User: What is the target, and where does the binder sit?

Expert: It is a bacterial DUF1902 domain-containing protein. A 73-residue helical minibinder lies across its strands, neighbouring loops and a helix. Every structure is computed, and each effect described reflects a model's rating of the interface, not a measurement.

User: Here is the target: MPNKVEFHIEALWDEQAHVWVATSEDVPGLATEADTQEALMEKLNMMVPELLVLNGVRIGKKTQIEVLSKRKALLPIAP

And the starting binder: SKEERIEAILSEVPGEVVRAHAREILERLFGPARGKYYSPEIREQFRRAAKRLLRRHLSEEQWERVKPLLEEN

Predicted complex (target, then binder):
């Protein structure tokens, strides 16, 4: 099994709360939110390394995350 | 109460950093944090994340005490 150097994160838009919510099957315990994708990435850069270390995962300088973002929106239709 | 439920869970958690991460998830899971109400799908994702974090850091006995507190009953 190759060592894991890429961690996949899912970002979902919560229409009710009006935020992007990030979770990950690759990073146990990751659950956070931000108003924008840019702010979310900043949070992930802080939180993911800490969670991986807490979970006993060794990480190096070539470790990366991939964020797949999904948002559903109802199309605006003029009356 | 929500606060009592959160503190009961956190009393089982070793280590301040793990506890801090768990607290942030639990506050979002069990009610509005900072005035936000999350959709049911997202609350279930918070529940899953809390379970995955806590399961890794609790003994089997601690987990059995915490697990029912994480379920919505």
């Amino acid at each position: 099994m190759p060592n894991k150097v890429e961690f996949h994160i899912e970002a979902l838009w919560d229409e009710q709360a009006h935020v992007w919510v990030a979770t990950s099957e690759d990073v146990p315990g990751l659950a956070t939110e931000a108003d924008t994708q840019e702010a979310l990435m900043e949070k992930l850069n802080m939180m993911v390394p800490e969670l991986l270390v807490l979970n006993g995962v060794r990480i190096g300088k070539k470790t990366q995350i991939e964020v797949l973002s999904k948002r559903k929106a109802l199309l605006p239709i003029a009356p | 109460s929500k606060e009592e439920r959160i503190e009961a869970i956190l009393s089982e958690v070793p280590g301040e950093v793990v506890r801090a991460h768990a607290r942030e998830i639990l506050e979002r899971l069990f009610g509005p944090a900072r005035g936000k109400y999350y959709s049911p799908e997202i609350r279930e994702q918070f529940r899953r994340a809390a379970k995955r974090l806590l399961r890794r850091h609790l003994s089997e006995e601690q987990w059995e005490r915490v697990k029912p507190l994480l379920e919505e009953n």

The first mutation is Tyr38 to Val. This binder loop residue touches target Ala17 and hydrogen-bonds to target Glu33. What happens?

Expert: It is expected to help, and becomes the baseline. Val38 only grazes the target, but binder Glu24 gains a hydrogen bond to target Thr32 and a salt bridge to Lys43. Removing the ring may let the binder settle differently.

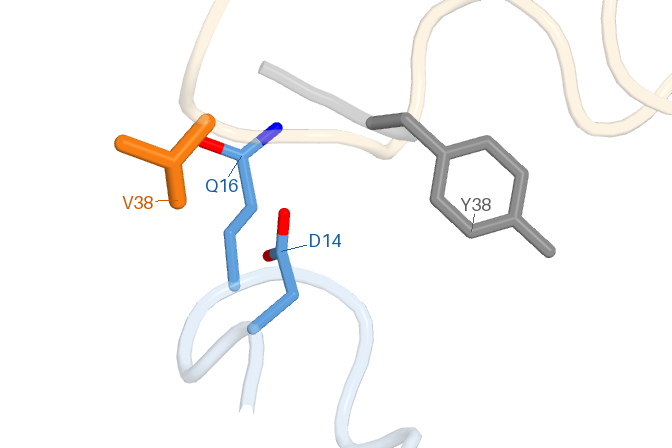
Tyr38 to Val near target Asp14 and Gln16, with the old side chain gray, the new orange and the target blue. Dashes in these pictures mark polar contacts in a single prediction; some don't hold up in repeat predictions, and the text doesn't count them.

User: What about Arg56 to Asp with His57 to Leu? In the binder's third helix, they hydrogen-bond to target Asn55 and touch target Leu54, respectively.

Expert: The pair is expected to hurt. Neither replacement keeps a stable contact, which probably loosens this edge of the interface.

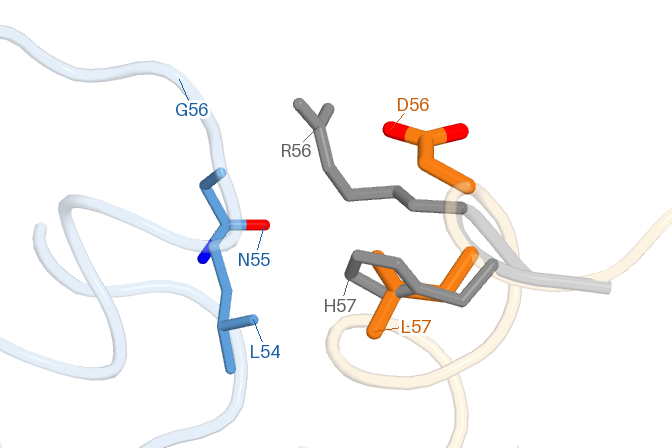
Arg56 to Asp and His57 to Leu beside target Leu54, Asn55 and Gly56.

User: And Leu53 to Lys, in the same helix? The leucine just brushes target Gly29, Leu51 and Leu54.

Expert: Expect it to hurt badly. The model cannot place this binder reliably. A charge may be costly in these nonpolar surroundings, or leucine may support the binder's fold.

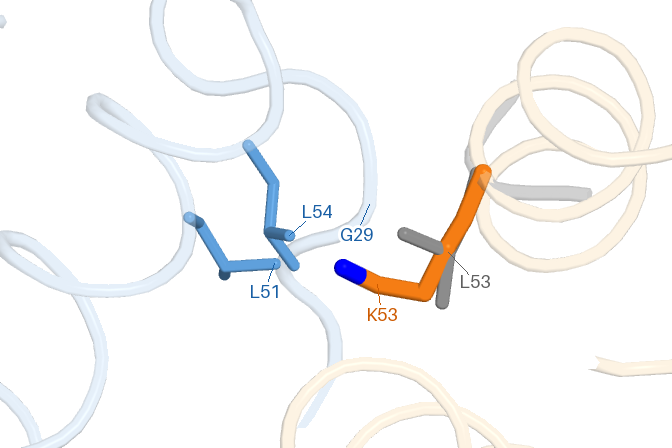
Leu53 to Lys, overlaid on the baseline pose, near target Gly29, Leu51 and Leu54.

User: Next is Lys36 to Arg with Arg56 to Ala. The loop lysine touches target Ala17, and the arginine holds target Asn55.

Expert: Little change is expected, so neither is kept. Arg36 adds a hydrogen bond to target His18, while Ala56 loses Asn55. Either both matter little or they cancel.

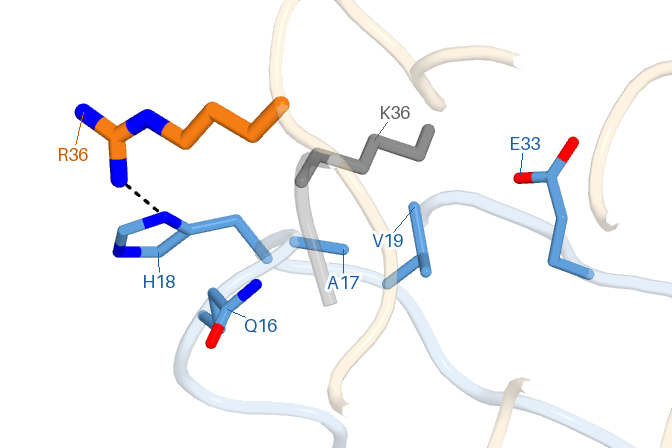
Lys36 to Arg near target Ala17, His18 and Val19.

User: How about Ile42 to Thr? From the third helix, the isoleucine rests against target Leu12, Asp14 and Val21.

Expert: The prediction is about level, and the baseline stays. Thr42 gives up Leu12 but keeps Val21 and hydrogen-bonds to Asp14, perhaps an even trade.

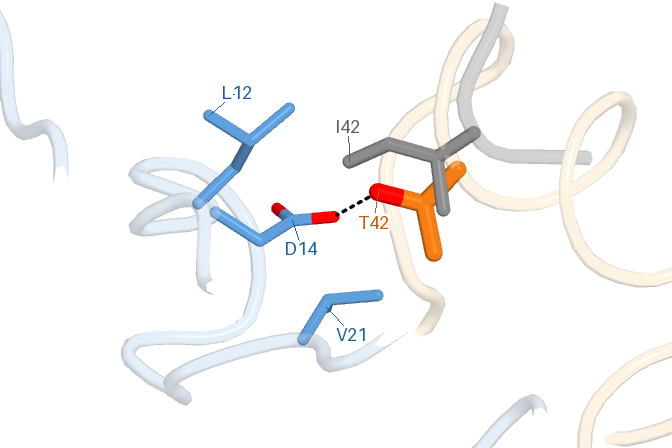
Ile42 to Thr against target Leu12, Asp14 and Val21.

User: Take His21 to Gln with Tyr37 to Arg. The second-helix histidine nestles against target Met47, Glu50 and Leu51, hydrogen-bonding to Glu50. The loop tyrosine skims target Gln16 and Ala17.

Expert: This mutant is expected to hurt greatly. Gln21 loses Met47 and Glu50 and bonds to the target's Gly29 backbone, while Arg37 makes a backbone bond to Gln16. Binder Glu24 also loses target Thr32. The missing histidine ring is a plausible cause, though the mutations come together.

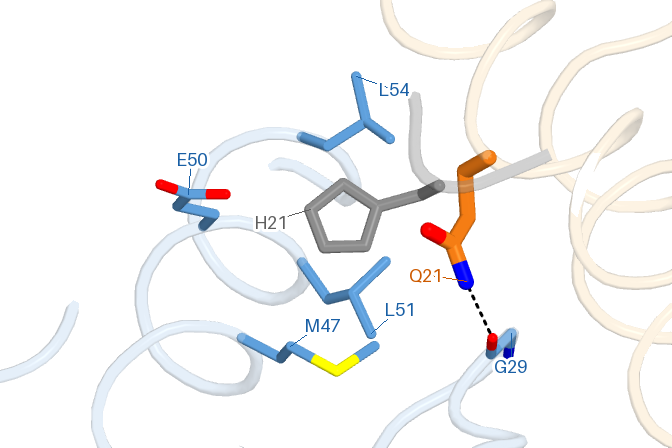
His21 to Gln among target Gly29, Met47, Glu50, Leu51 and Leu54.

User: What of Lys36 to Tyr with Tyr37 to Met, the loop residues beside target Ala17 and Gln16?

Expert: They should make little difference, and are left behind. Tyr36 finds no lasting contact and Met37 only grazes Gln16, suggesting that these side chains contribute little here.

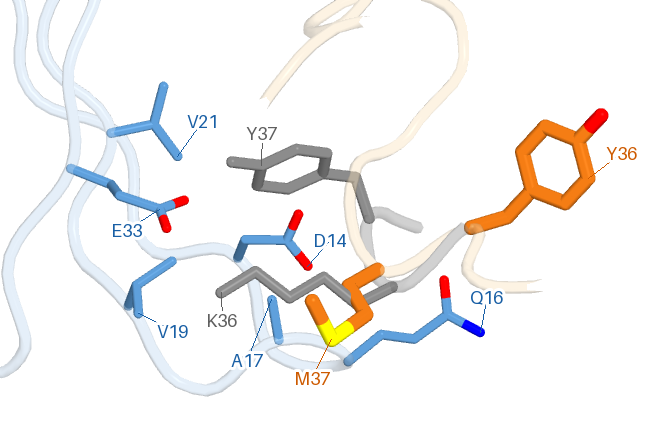
Lys36 to Tyr and Tyr37 to Met near target Gln16, Ala17 and Val19.

User: Suppose His21 to Gln, at the target's Met47 and Glu50, comes with Val66 to Ile, a fourth-helix position without stable target contact?

Expert: Together they are expected to hurt severely. Ile66 stays off the target, and Gln21 again abandons Met47 and Glu50. The same loss with a different partner points to histidine's combination of packing and hydrogen bonding.

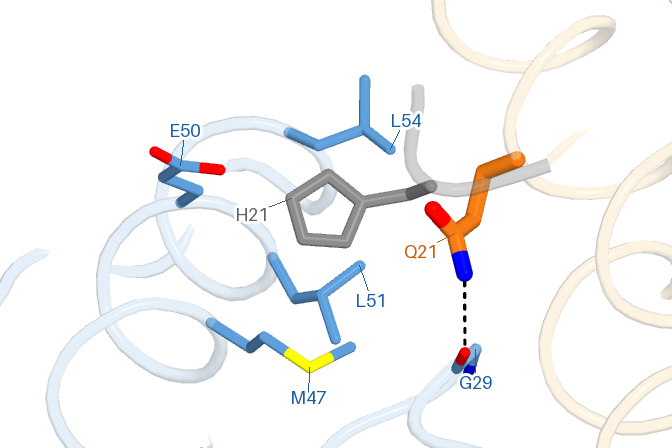
His21 to Gln near target Gly29, Met47, Glu50 and Leu51.

User: And Leu53 to Pro, at the helix position brushing target Gly29, Leu51 and Leu54?

Expert: It is expected to hurt a great deal, leaving no trustworthy pose. Proline disrupts helices, but lysine also fares badly, so the leucine itself probably matters despite its light contact.

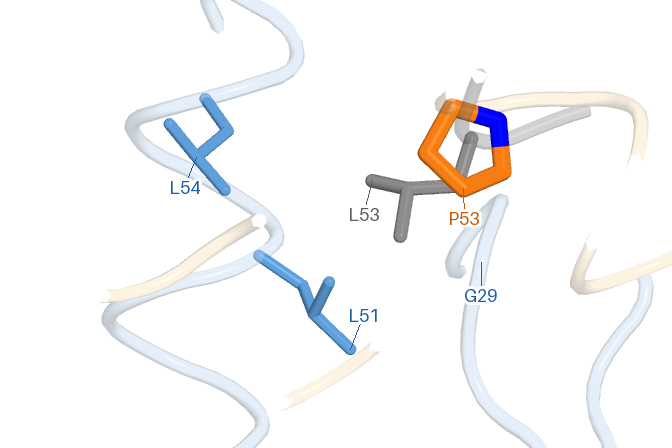
Leu53 to Pro, overlaid on the baseline pose, near target Gly29, Leu51 and Leu54.

User: Consider Ala49 to Arg with Arg56 to Thr. The third-helix alanine lies against target Gly29, and the arginine bonds to target Asn55.

Expert: Expect these to hurt heavily. Arg49 reaches target Glu25 and Ala31, but binder Arg48 loses its Glu25 salt bridge, and Thr56 leaves Asn55. Since an earlier mutant tolerates losing Arg56, crowding at position 49 seems the likelier cause.

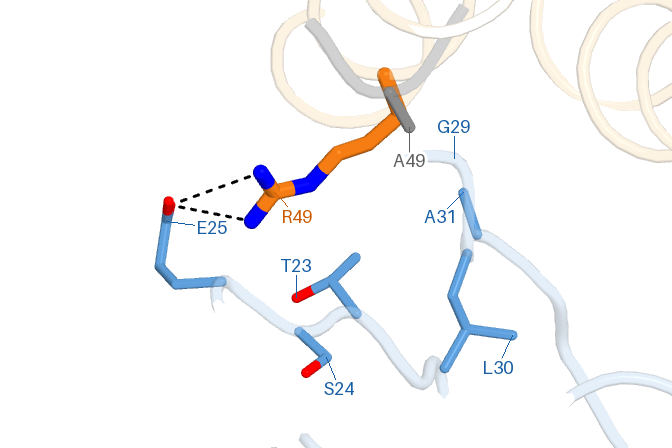
Ala49 to Arg near target Glu25, Gly29 and Ala31.

User: What about Ala33 to Ile with Lys36 to Arg? In the binder's loop, the alanine has no persistent contact and the lysine touches target Ala17.

Expert: This pair is expected to help, and both join the baseline. Ile33 reaches target Val19 and Glu33, while Arg36 lies along Ala17 and His18. Arg36 brings no net gain in its earlier pairing, so isoleucine's added nonpolar bulk may matter more, though it is never tested alone.

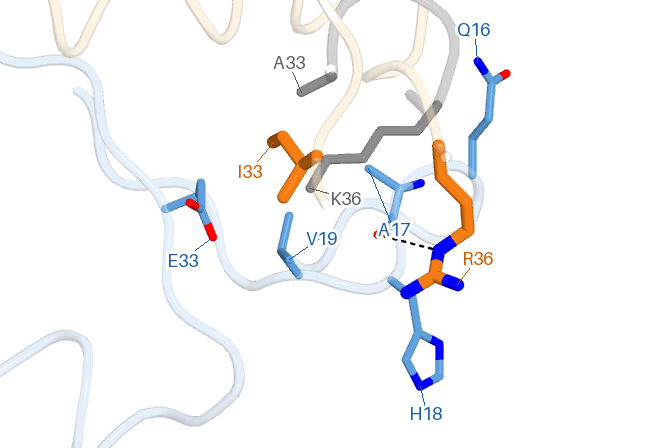
Ala33 to Ile and Lys36 to Arg near target Ala17, His18, Val19 and Glu33.

User: Now Arg36 to Asp with Ser39 to His? The arginine touches target Ala17 and His18. The loop serine hydrogen-bonds to target Asp14 and touches Gln16.

Expert: They are expected to hurt sharply, and the binder's placement becomes uncertain. Histidine may be too large for serine's close bonding, or aspartate may be repelled by this acidic target.

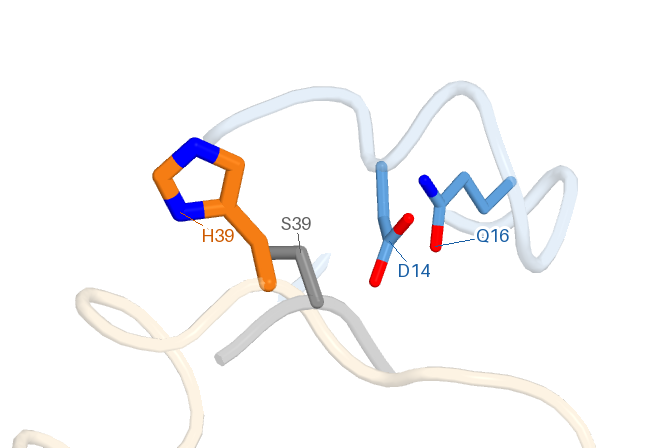
Ser39 to His beside target Asp14 and Gln16.

User: How do Val18 to Ile and Ile42 to Phe fare? The second-helix valine touches target Leu54, and the isoleucine covers target Leu12, Asp14 and Val21.

Expert: The expected effect is neutral, so the baseline holds. Both larger residues keep the same partners, suggesting room to spare. In the binder's loop, Ile33 loses its contacts while Arg36 gains a salt bridge to target Glu33.

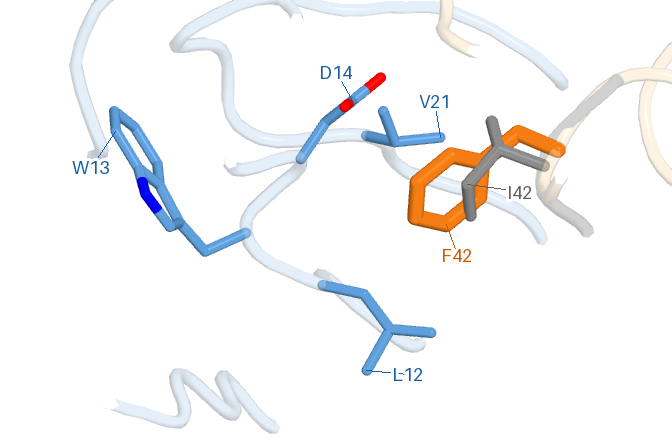
Ile42 to Phe beside target Leu12, Trp13, Asp14 and Val21.

User: And Glu24 to Leu? This second-helix glutamate hydrogen-bonds to target Thr32, pairs with Lys43 and touches Met47.

Expert: That is expected to hurt. Leu24 merely brushes Met47 and can form neither polar interaction, which likely explains the drop.

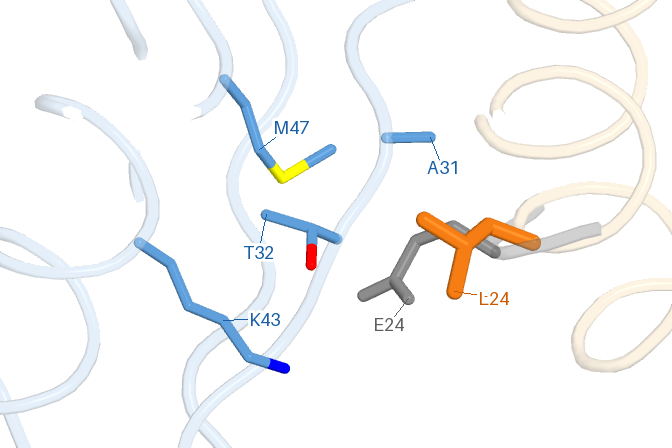
Glu24 to Leu near target Ala31, Thr32, Lys43 and Met47.

User: What about Val38 to Pro with Phe46 to Tyr? The valine makes a backbone bond to target Gln16, and the third-helix phenylalanine sits against target Val21, Ala31 and Thr32.

Expert: The combination is expected to hurt. Pro38 keeps the backbone bond, but Tyr46 loses Thr32, and binder His21 and Glu24 lose some packing. The added hydroxyl may suit this largely nonpolar patch poorly, or proline may strain the loop.

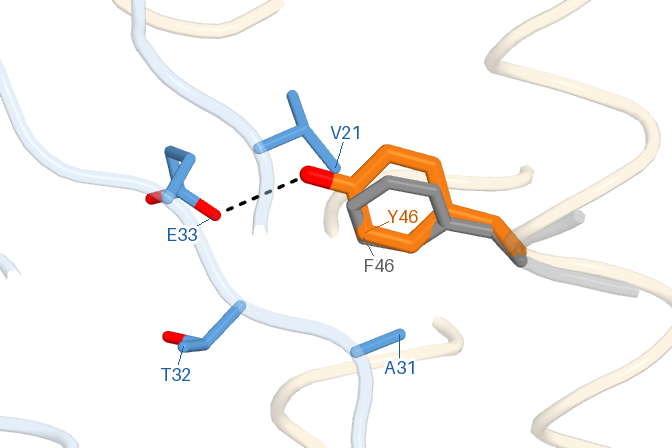
Phe46 to Tyr near target Val21, Ala31, Thr32 and Glu33.

User: And Arg34 to Lys with Arg52 to Lys? The loop's Arg34 pairs with target Asp35. Arg52, in the third helix, pairs with target Glu25, touches Pro28 and bonds to the Ser24 and Glu25 backbone.

Expert: No real change is expected, and neither is adopted. Both salt bridges survive while the backbone bonds go, so positive charge may be enough.

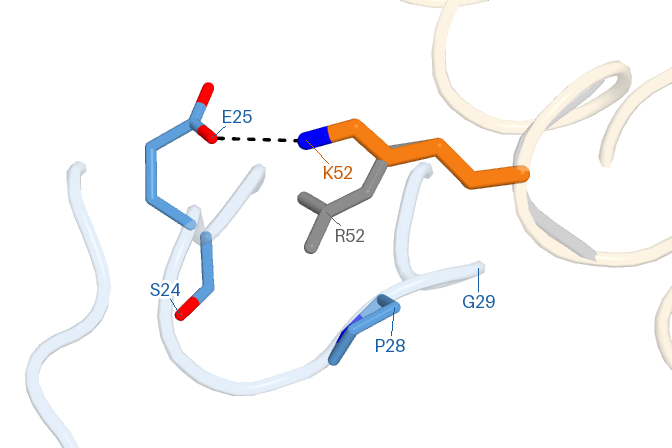
Arg52 to Lys near target Ser24, Glu25, Pro28 and Gly29.

User: Which design comes out best?

Expert: The one carrying Tyr38 to Val, Ala33 to Ile and Lys36 to Arg. It has a confidently modelled interface and is predicted to be far better than the start.

Its sequence is: SKEERIEAILSEVPGEVVRAHAREILERLFGPIRGRYVSPEIREQFRRAAKRLLRRHLSEEQWERVKPLLEEN

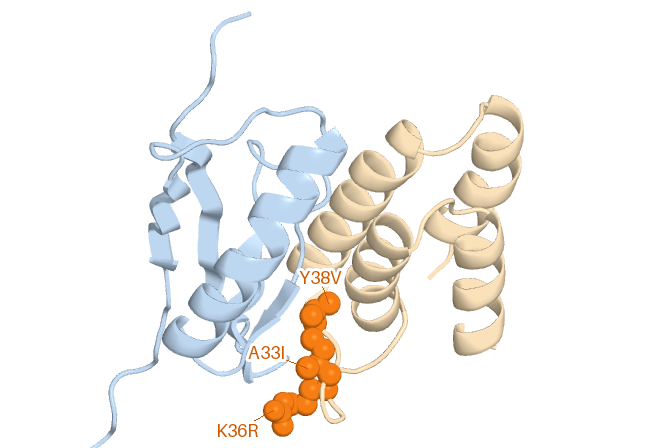
The final complex, with the target pale blue, the binder pale orange and the changed side chains as orange spheres.

User: So what does this target want from a binder?

Expert: The predictions favor His21 against the target's Met47 and Glu50, Glu24 reaching its Thr32 and Lys43, and a nonpolar Leu53 near its Gly29. The binder's loop does best with valine at 38 and Ile33 alongside Arg36. Paired mutations suggest, less firmly, keeping Ser39 at target Asp14, Phe46 over target Val21 and Ala31, and a small Ala49 against target Gly29. Position 42 accepts varied side chains, and either arginine or lysine suits 34 and 52.

The predictions disfavor lysine or proline at 53, leucine at 24, probably glutamine at 21 and bulk at 49, and replacing Arg56 and His57 together with aspartate and leucine.